Target, a Holliday junction resolvase from Actinomycetes: MARPRDIGTRTETAVVRYLQPHGWPHAERRSLRGAHDAGDITGTPGICWEIKGGDAARNASDLTISRWMLELAVEVTNAHANIGVLVVQRAGIGPANAGRWWAVMPAHQVIALATGVEPALRMHWPVRMLLGDAATLLHAAGYGQPQPAAAA

Starting minibinder, 67 residues: MRRRSSERAEIEELALRLHLALSRRFGGDPANYDEFRRALREASRSDISNYWFELRRDGRLRISAAR

Computed backbone of the complex, before any changes:
């Protein structure tokens, strides 16, 4: 049986490996040395990441994911980030395909990313999408390095 | 915690804006707007404090009550 820390390390590494060629070439796992409750990944200016893997993630209820979103909100504040992204490993989708894992963000944040205007009412309801679709939103809002539109 | 009628209307408006914004970005069909609005109103009437939105592969935004 895989230990929880080994699962977390492999899950975080998969997300890092996804992000690096997709506009965040300096993404890396946050070092435990000097780490605080500031998210799992560094090298992604303005973005705080929380990454959940293993059976806990694959079997998580909507209420469990909402609890993780509350944890992420604290980490966003601690990291002085603009936004937070919760990544949740999906059953049947291995780490080489982490772009198909879930990315979850609060609705007010998604509206701001998609439109450029922060809504006055902070609607915290979760919005779930593929991590790859979240990356598209983030790039459109000016995060990360520009991506070639025609790249396959 | 019970929401006031005006706050529910504002939430509905923001959710509809979310739907339109994501449909435009991801190629969804904005003509499904009335279906989304009906689903949103049904979810709002259930006194559920938390809603779940999912962006589908066809660009549609789906809504359900959190479980």
């Amino acid at each position: 049986m895989a230990r929880p820390r080994d699962i977390g390390t492999r899950t975080e590494t998969a997300v890092v490996r996804y992000l690096q060629p997709h506009g965040w070439p300096h993404a890396e796992r946050r070092s435990l040395r000097g780490a605080h409750d500031a998210g799992d990944i560094t090298g992604t200016p303005g973005i705080c990441w929380e990454i959940k893997g293993g059976d806990a993630a694959r079997n998580a209820s909507d209420l469990t994911i909402s609890r993780w979103m509350l944890e992420l909100a604290v980490e966003v504040t601690n990291a002085h980030a603009n936004i937070g992204v919760l990544v949740v490993q999906r059953a049947g989708i291995g780490p080489a395909n982490a772009g198909r894992w879930w990315a979850v963000m609060p609705a007010h944040q998604v509206i701001a990313l998609a439109t450029g205007v922060e809504p006055a009412l902070r609607m915290h309801w979760p919005v779930r999408m593929l991590l790859g679709d979240a990356a598209t939103l983030l790039h459109a809002a000016g995060y990360g390095q520009p991506q070639p539109a025609a790249a396959a | 915690m019970r929401r006031r009628s005006s706050e529910r209307a504002e939430i509905e408006e923001l959710a509809l804006r979310l739907h339109l914004a994501l449909s435009r970005r991801f190629g969804g069909d904005p003509a499904n707007y009335d279906e989304f609005r009906r689903a949103l109103r049904e979810a709002s009437r259930s006194d559920i404090s938390n809603y779940w939105f999912e962006l589908r592969r066809d660009g549609r935004l789906r809504i359900s009550a959190a479980r």

The site has two parts. The binder's first helix lies against a largely nonpolar target surface that includes V110, I111, L121, M123, W125 and L137. Its first strand pairs with the target backbone at P126 and R128, near the target's acidic D62 and D133. All structures and binding outcomes here are computed predictions, and none comes from an assay.

The first mutant, L18F, replaces a first-helix leucine that rests on target V110 and I111. With this edit, the binder is predicted to bind far worse than the starting design, which remains the current lead. No reliable bound arrangement emerges, so it is only an inference that the ring is too bulky here.

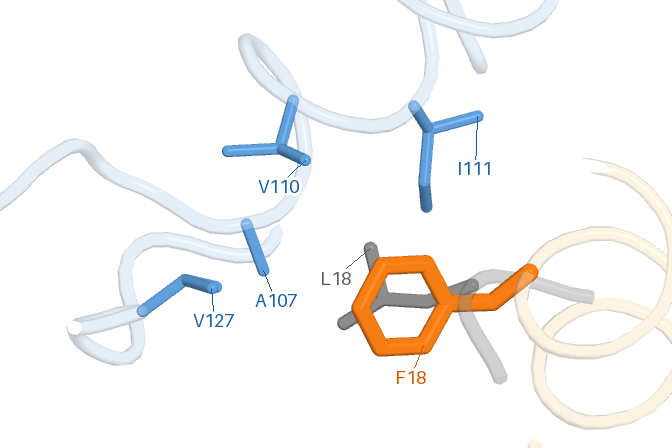
L18F overlaid on the earlier pose near target A107, V110, I111 and V127, with the old side chain gray, the new one orange and target residues blue. These views use one predicted model apiece and draw its polar contacts as dashes; the discussion ignores those that don't recur across predictions.

L55K alters a first-strand leucine that pairs with the backbone of target R128 and touches M129 and D133. Predicted engagement of the target wanes. Lysine keeps these contacts and adds a salt bridge to D133, while binder W52 gains target V104. The ion pair may not repay the cost of partly burying a charge beside methionine.

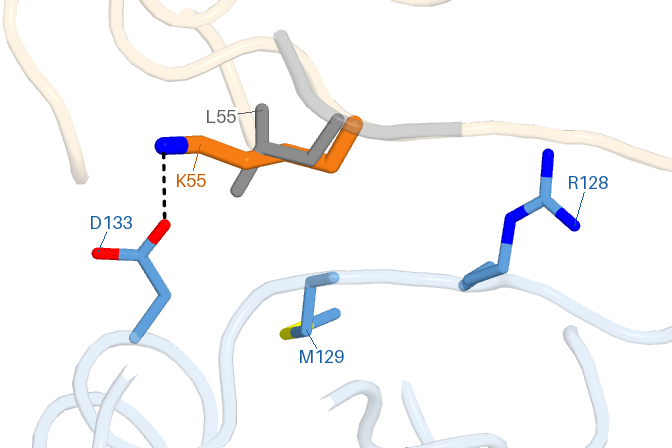
L55K beside target R128, M129 and D133.

L55Y puts an aromatic residue in place of the same leucine, next to target M129 and D133. The computed outcome is a decline in binding. Tyrosine retains the backbone pairing and M129 but loses D133, which forms a salt bridge with binder R57. The ring probably fits less well than leucine.

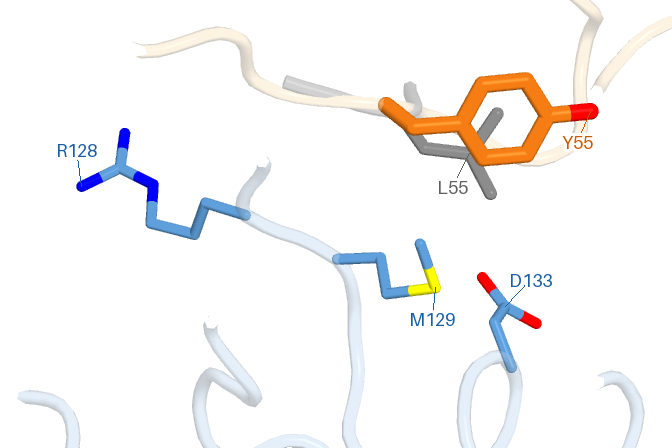
L55Y beside target R128, M129 and D133.

R25E reverses the charge of a first-helix residue that only grazes target A114, L137 and A140. Modelled binding trails that of the current lead. Glutamate brushes target T136, L137 and A140, and binder L18 gains target V127. These contacts do not explain the loss.

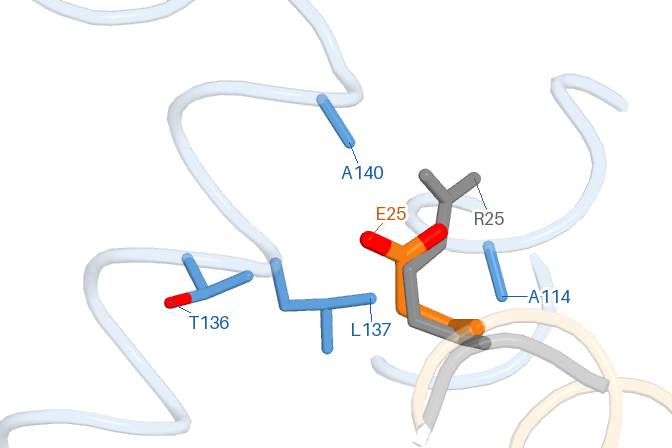
R25E near target A114, T136, L137 and A140.

R67Q changes the binder's terminal residue, which makes a backbone hydrogen bond to target D62. The mutant is expected to bind about as well as the current lead and is not kept. Glutamine only skims D62, suggesting that the bond contributes little.

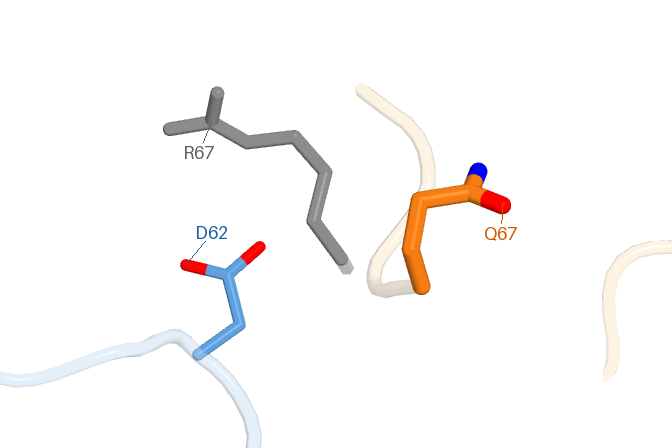
R67Q near target D62.

R57S shortens a binder loop residue that has no persistent contact with the target. Predicted engagement strengthens, and the mutant becomes the current lead. Serine also makes no lasting contact. Elsewhere, binder L18 gains target V127 and binder E10 loses target L121. The V127 contact also appears with L55Y and R25E, so the contacts leave this gain unexplained.

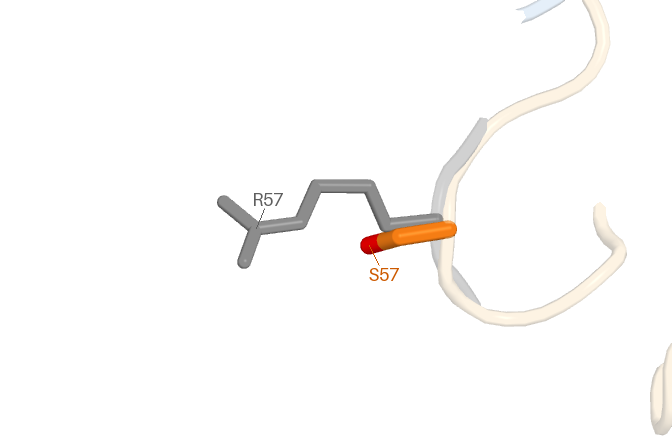
R57S, with no target residue close enough to draw.

A15L enlarges a first-helix alanine that sits against target W125. The computed outcome is essentially no change, and alanine stays. Leucine meets target M123 instead, and binder E7, E10 and I11 gain target L121. Meanwhile binder L14, L18 and L22 lose target I111, V127 and V110, respectively. The helix appears to trade packing in one stretch for packing in another.

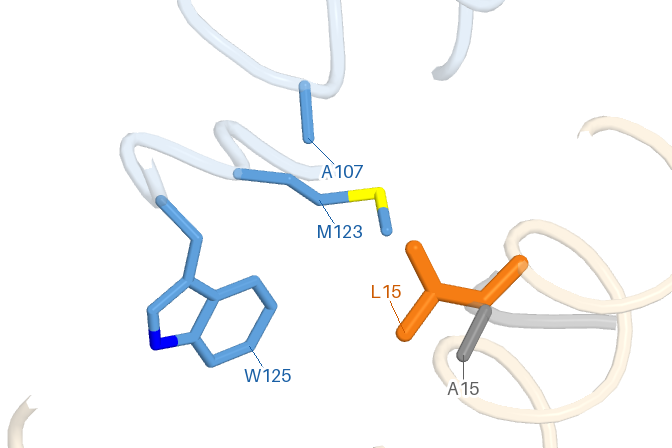
A15L near target A107, M123 and W125.

L55F replaces the strand leucine that touches target M129 and D133. Modelled binding falls far behind that of the current lead. Like tyrosine, phenylalanine keeps the backbone pairing and M129 but loses D133. New contacts from binder R25 to target A140 and binder W52 to target V104 do not compensate. Hydrophobicity alone seems insufficient without leucine's shape.

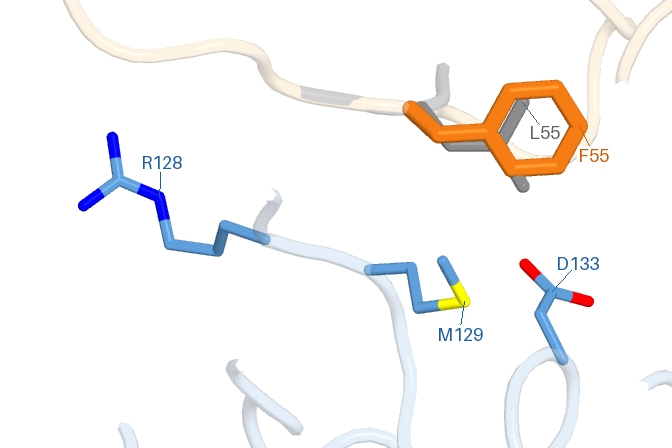
L55F beside target R128, M129 and D133.

L18I substitutes an isomer for the leucine that now contacts target V110, I111 and V127. With this edit, the binder is predicted to bind far worse. Isoleucine keeps only I111, and binder L55 loses target D133, although other contacts form elsewhere. Branching nearer the backbone probably prevents the side chain from spanning the patch.

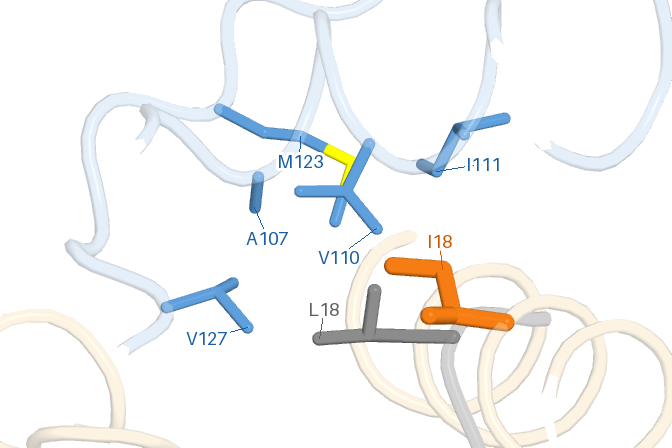
L18I among target A107, V110, I111, M123 and V127.

F53V shrinks a first-strand residue that lies on target W125 and V127 and pairs with the backbone of P126 and R128. Predicted engagement weakens. Valine keeps all these partners, while binder L40 and I63 gain target W125 and binder E10 regains target L121. The smaller side chain likely covers the same surface less fully.

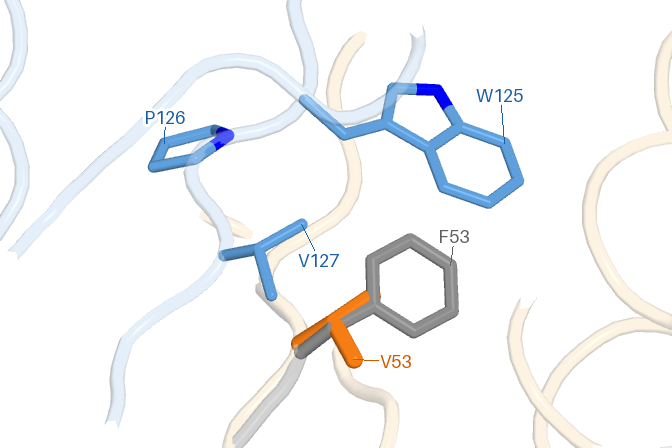
F53V against target W125, P126 and V127.

L18A trims the leucine on target V110, I111 and V127 to a methyl side chain. The computed outcome is a steep decline in binding. Alanine reaches only I111, and binder L14, L22 and L55 each lose a contact, though E7, I11 and A21 gain others. An underfilled patch may make the helix settle differently.

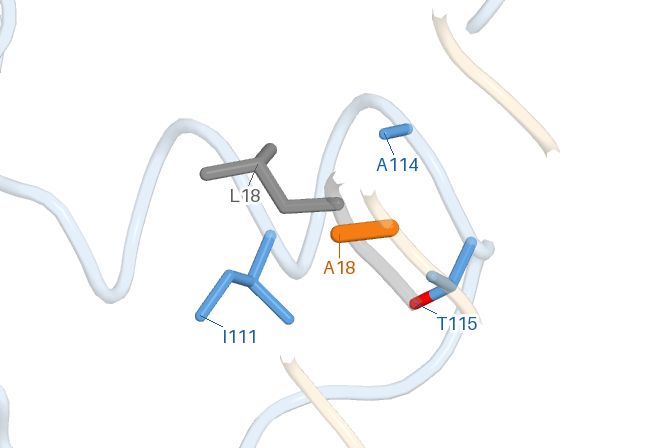
L18A near target I111, A114 and T115, with the old binder overlaid on the new pose.

R17M removes the charge from a first-helix residue that leans on target I111. Modelled binding resembles that of the current lead, and the edit is not retained. Methionine touches the same isoleucine, presumably doing what the aliphatic stem of arginine already does.

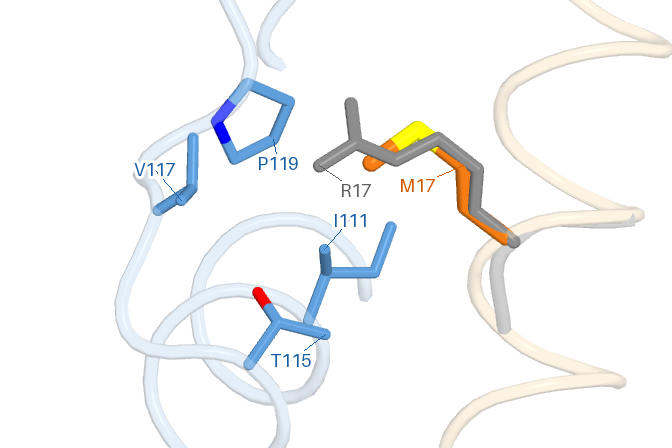
R17M near target I111, T115, V117 and P119.

Y51V replaces a first-strand tyrosine that rests against target W125. The mutant is expected to bind better and becomes the current lead. Valine only brushes target W125 and P126, while binder E10 regains target L121. Since direct contact at this position diminishes, the benefit may come from valine's preference for strand conformations, which could steady the pairing segment.

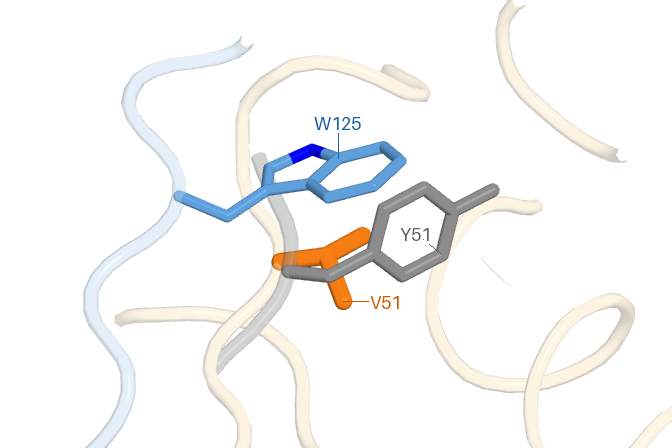
Y51V beside target W125.

F53Q puts a polar amide in place of the ring on target W125 and V127. Predicted engagement drops sharply. The mutant cannot be placed on the target with confidence, so its contacts are unknown. Together with the milder loss from valine, this suggests that the position needs both nonpolar character and bulk.

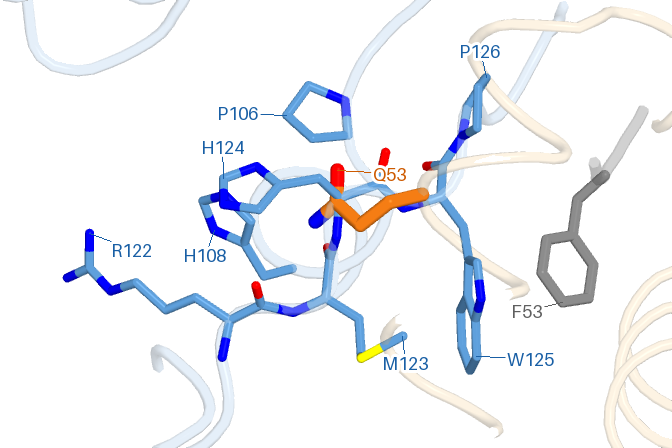
F53Q overlaid on the earlier pose, near target residues including M123, H124, W125 and P126.

R67Q is made on the current lead, where the terminal arginine still has its backbone hydrogen bond to target D62. The computed outcome is no appreciable change, and arginine stays. This time glutamine keeps the bond, which apparently does not require arginine.

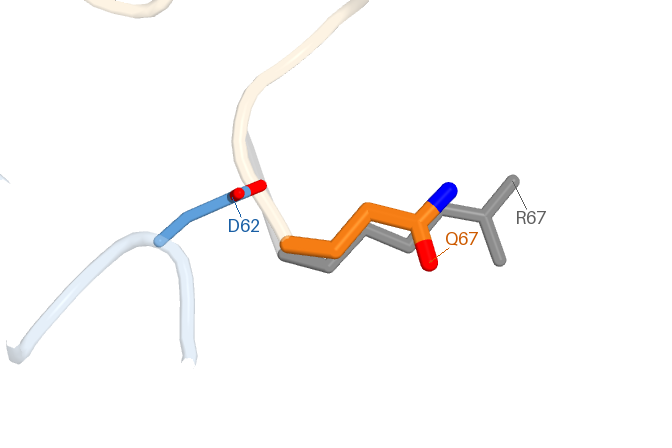
R67Q near target D62.

W52Q replaces a first-strand tryptophan that contacts target D62, I65 and P126. Modelled binding surpasses that of the current lead, and the edit is carried forward. Glutamine gives up I65, keeps P126 and forms a hydrogen bond to D62. Binder R17 also gains packing against target I111, and binder E54 against target R128. An amide that can donate a hydrogen bond plausibly suits this acidic edge better than a bulky ring.

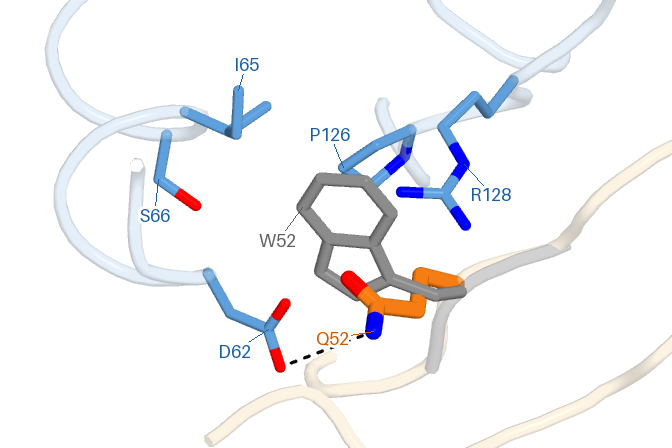
W52Q among target D62, I65, S66, P126 and R128.

L18A is applied to the new lead, whose leucine still spans target V110, I111 and V127. The binder is again predicted to bind far worse. Alanine holds only I111, binder L14 and R17 lose that residue, and binder A15 loses target W125. Gains elsewhere, including a hydrogen bond from binder S57 to target D133, do not rescue it. Leucine likely helps seat the surrounding helix.

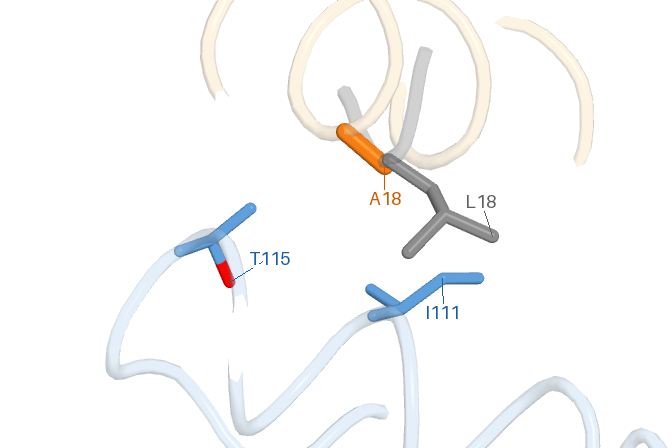
L18A near target I111 and T115, with the old binder overlaid on the new pose.

S64R lengthens a second-strand serine that has no stable target contact. Predicted engagement stays about level, and serine is kept. Arginine forms a salt bridge with target D62 but also approaches the positive target R128, so attraction and repulsion may cancel.

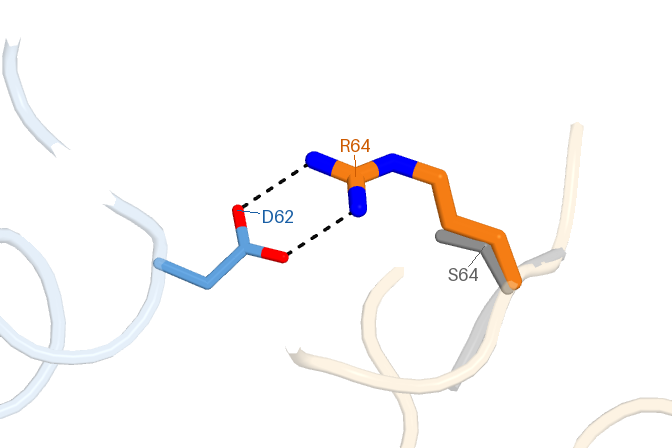
S64R near target D62.

R67Q is tested with Q52 now in the binder, again replacing the arginine that has a backbone hydrogen bond to target D62. Modelled binding is similar to that of the current lead, which stands. Glutamine keeps the bond and adds packing against D62, consistent with a terminus that accepts either side chain.

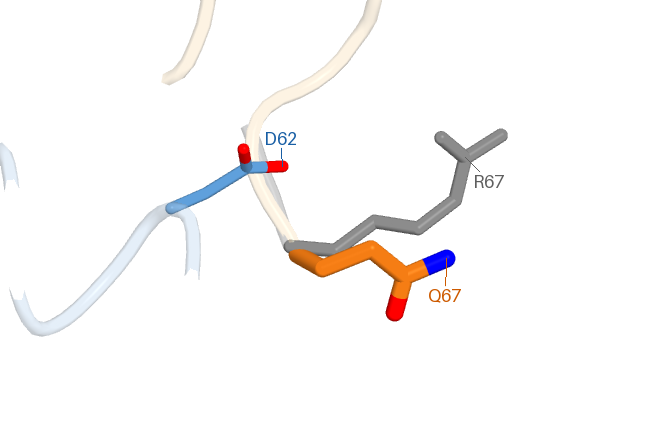
R67Q near target D62.

The best design overall carries R57S, Y51V and W52Q: MRRRSSERAEIEELALRLHLALSRRFGGDPANYDEFRRALREASRSDISNVQFELRSDGRLRISAAR

It is predicted to bind far better than the starting design, and its interface is modelled with confidence.

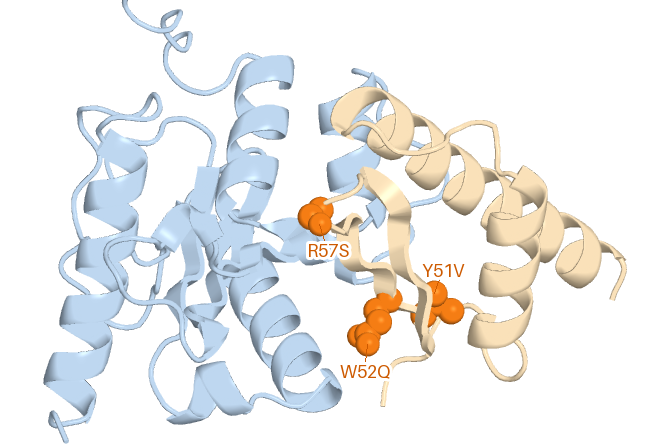
The final complex, with the target pale blue, the binder pale orange and the side chains that differ from the start as orange spheres.

The predictions favor a binder that combines a closely fitted nonpolar helix face with a strand paired to target P126 and R128. On the helix, position 18 favors leucine against target V110, I111 and V127, and phenylalanine, isoleucine and alanine are all heavily penalized. Binder I11, L14, L22 and F26 extend this face, although no edit tests them. On the strand, position 53 favors phenylalanine over valine and especially glutamine, and position 55 favors leucine over lysine or an aromatic ring. Between them, binder E54 forms a salt bridge with target R128.

Around this core, the predictions favor smaller residues in the binder: valine at 51, glutamine at 52 to hydrogen-bond with target D62, and serine at 57. Binder positions 15, 17, 64 and 67 tolerate the edits tried without benefit, whereas glutamate at 25 is disfavored. The main things to avoid are reshaping L18, F53 or L55 and assuming that an added salt bridge will improve predicted binding.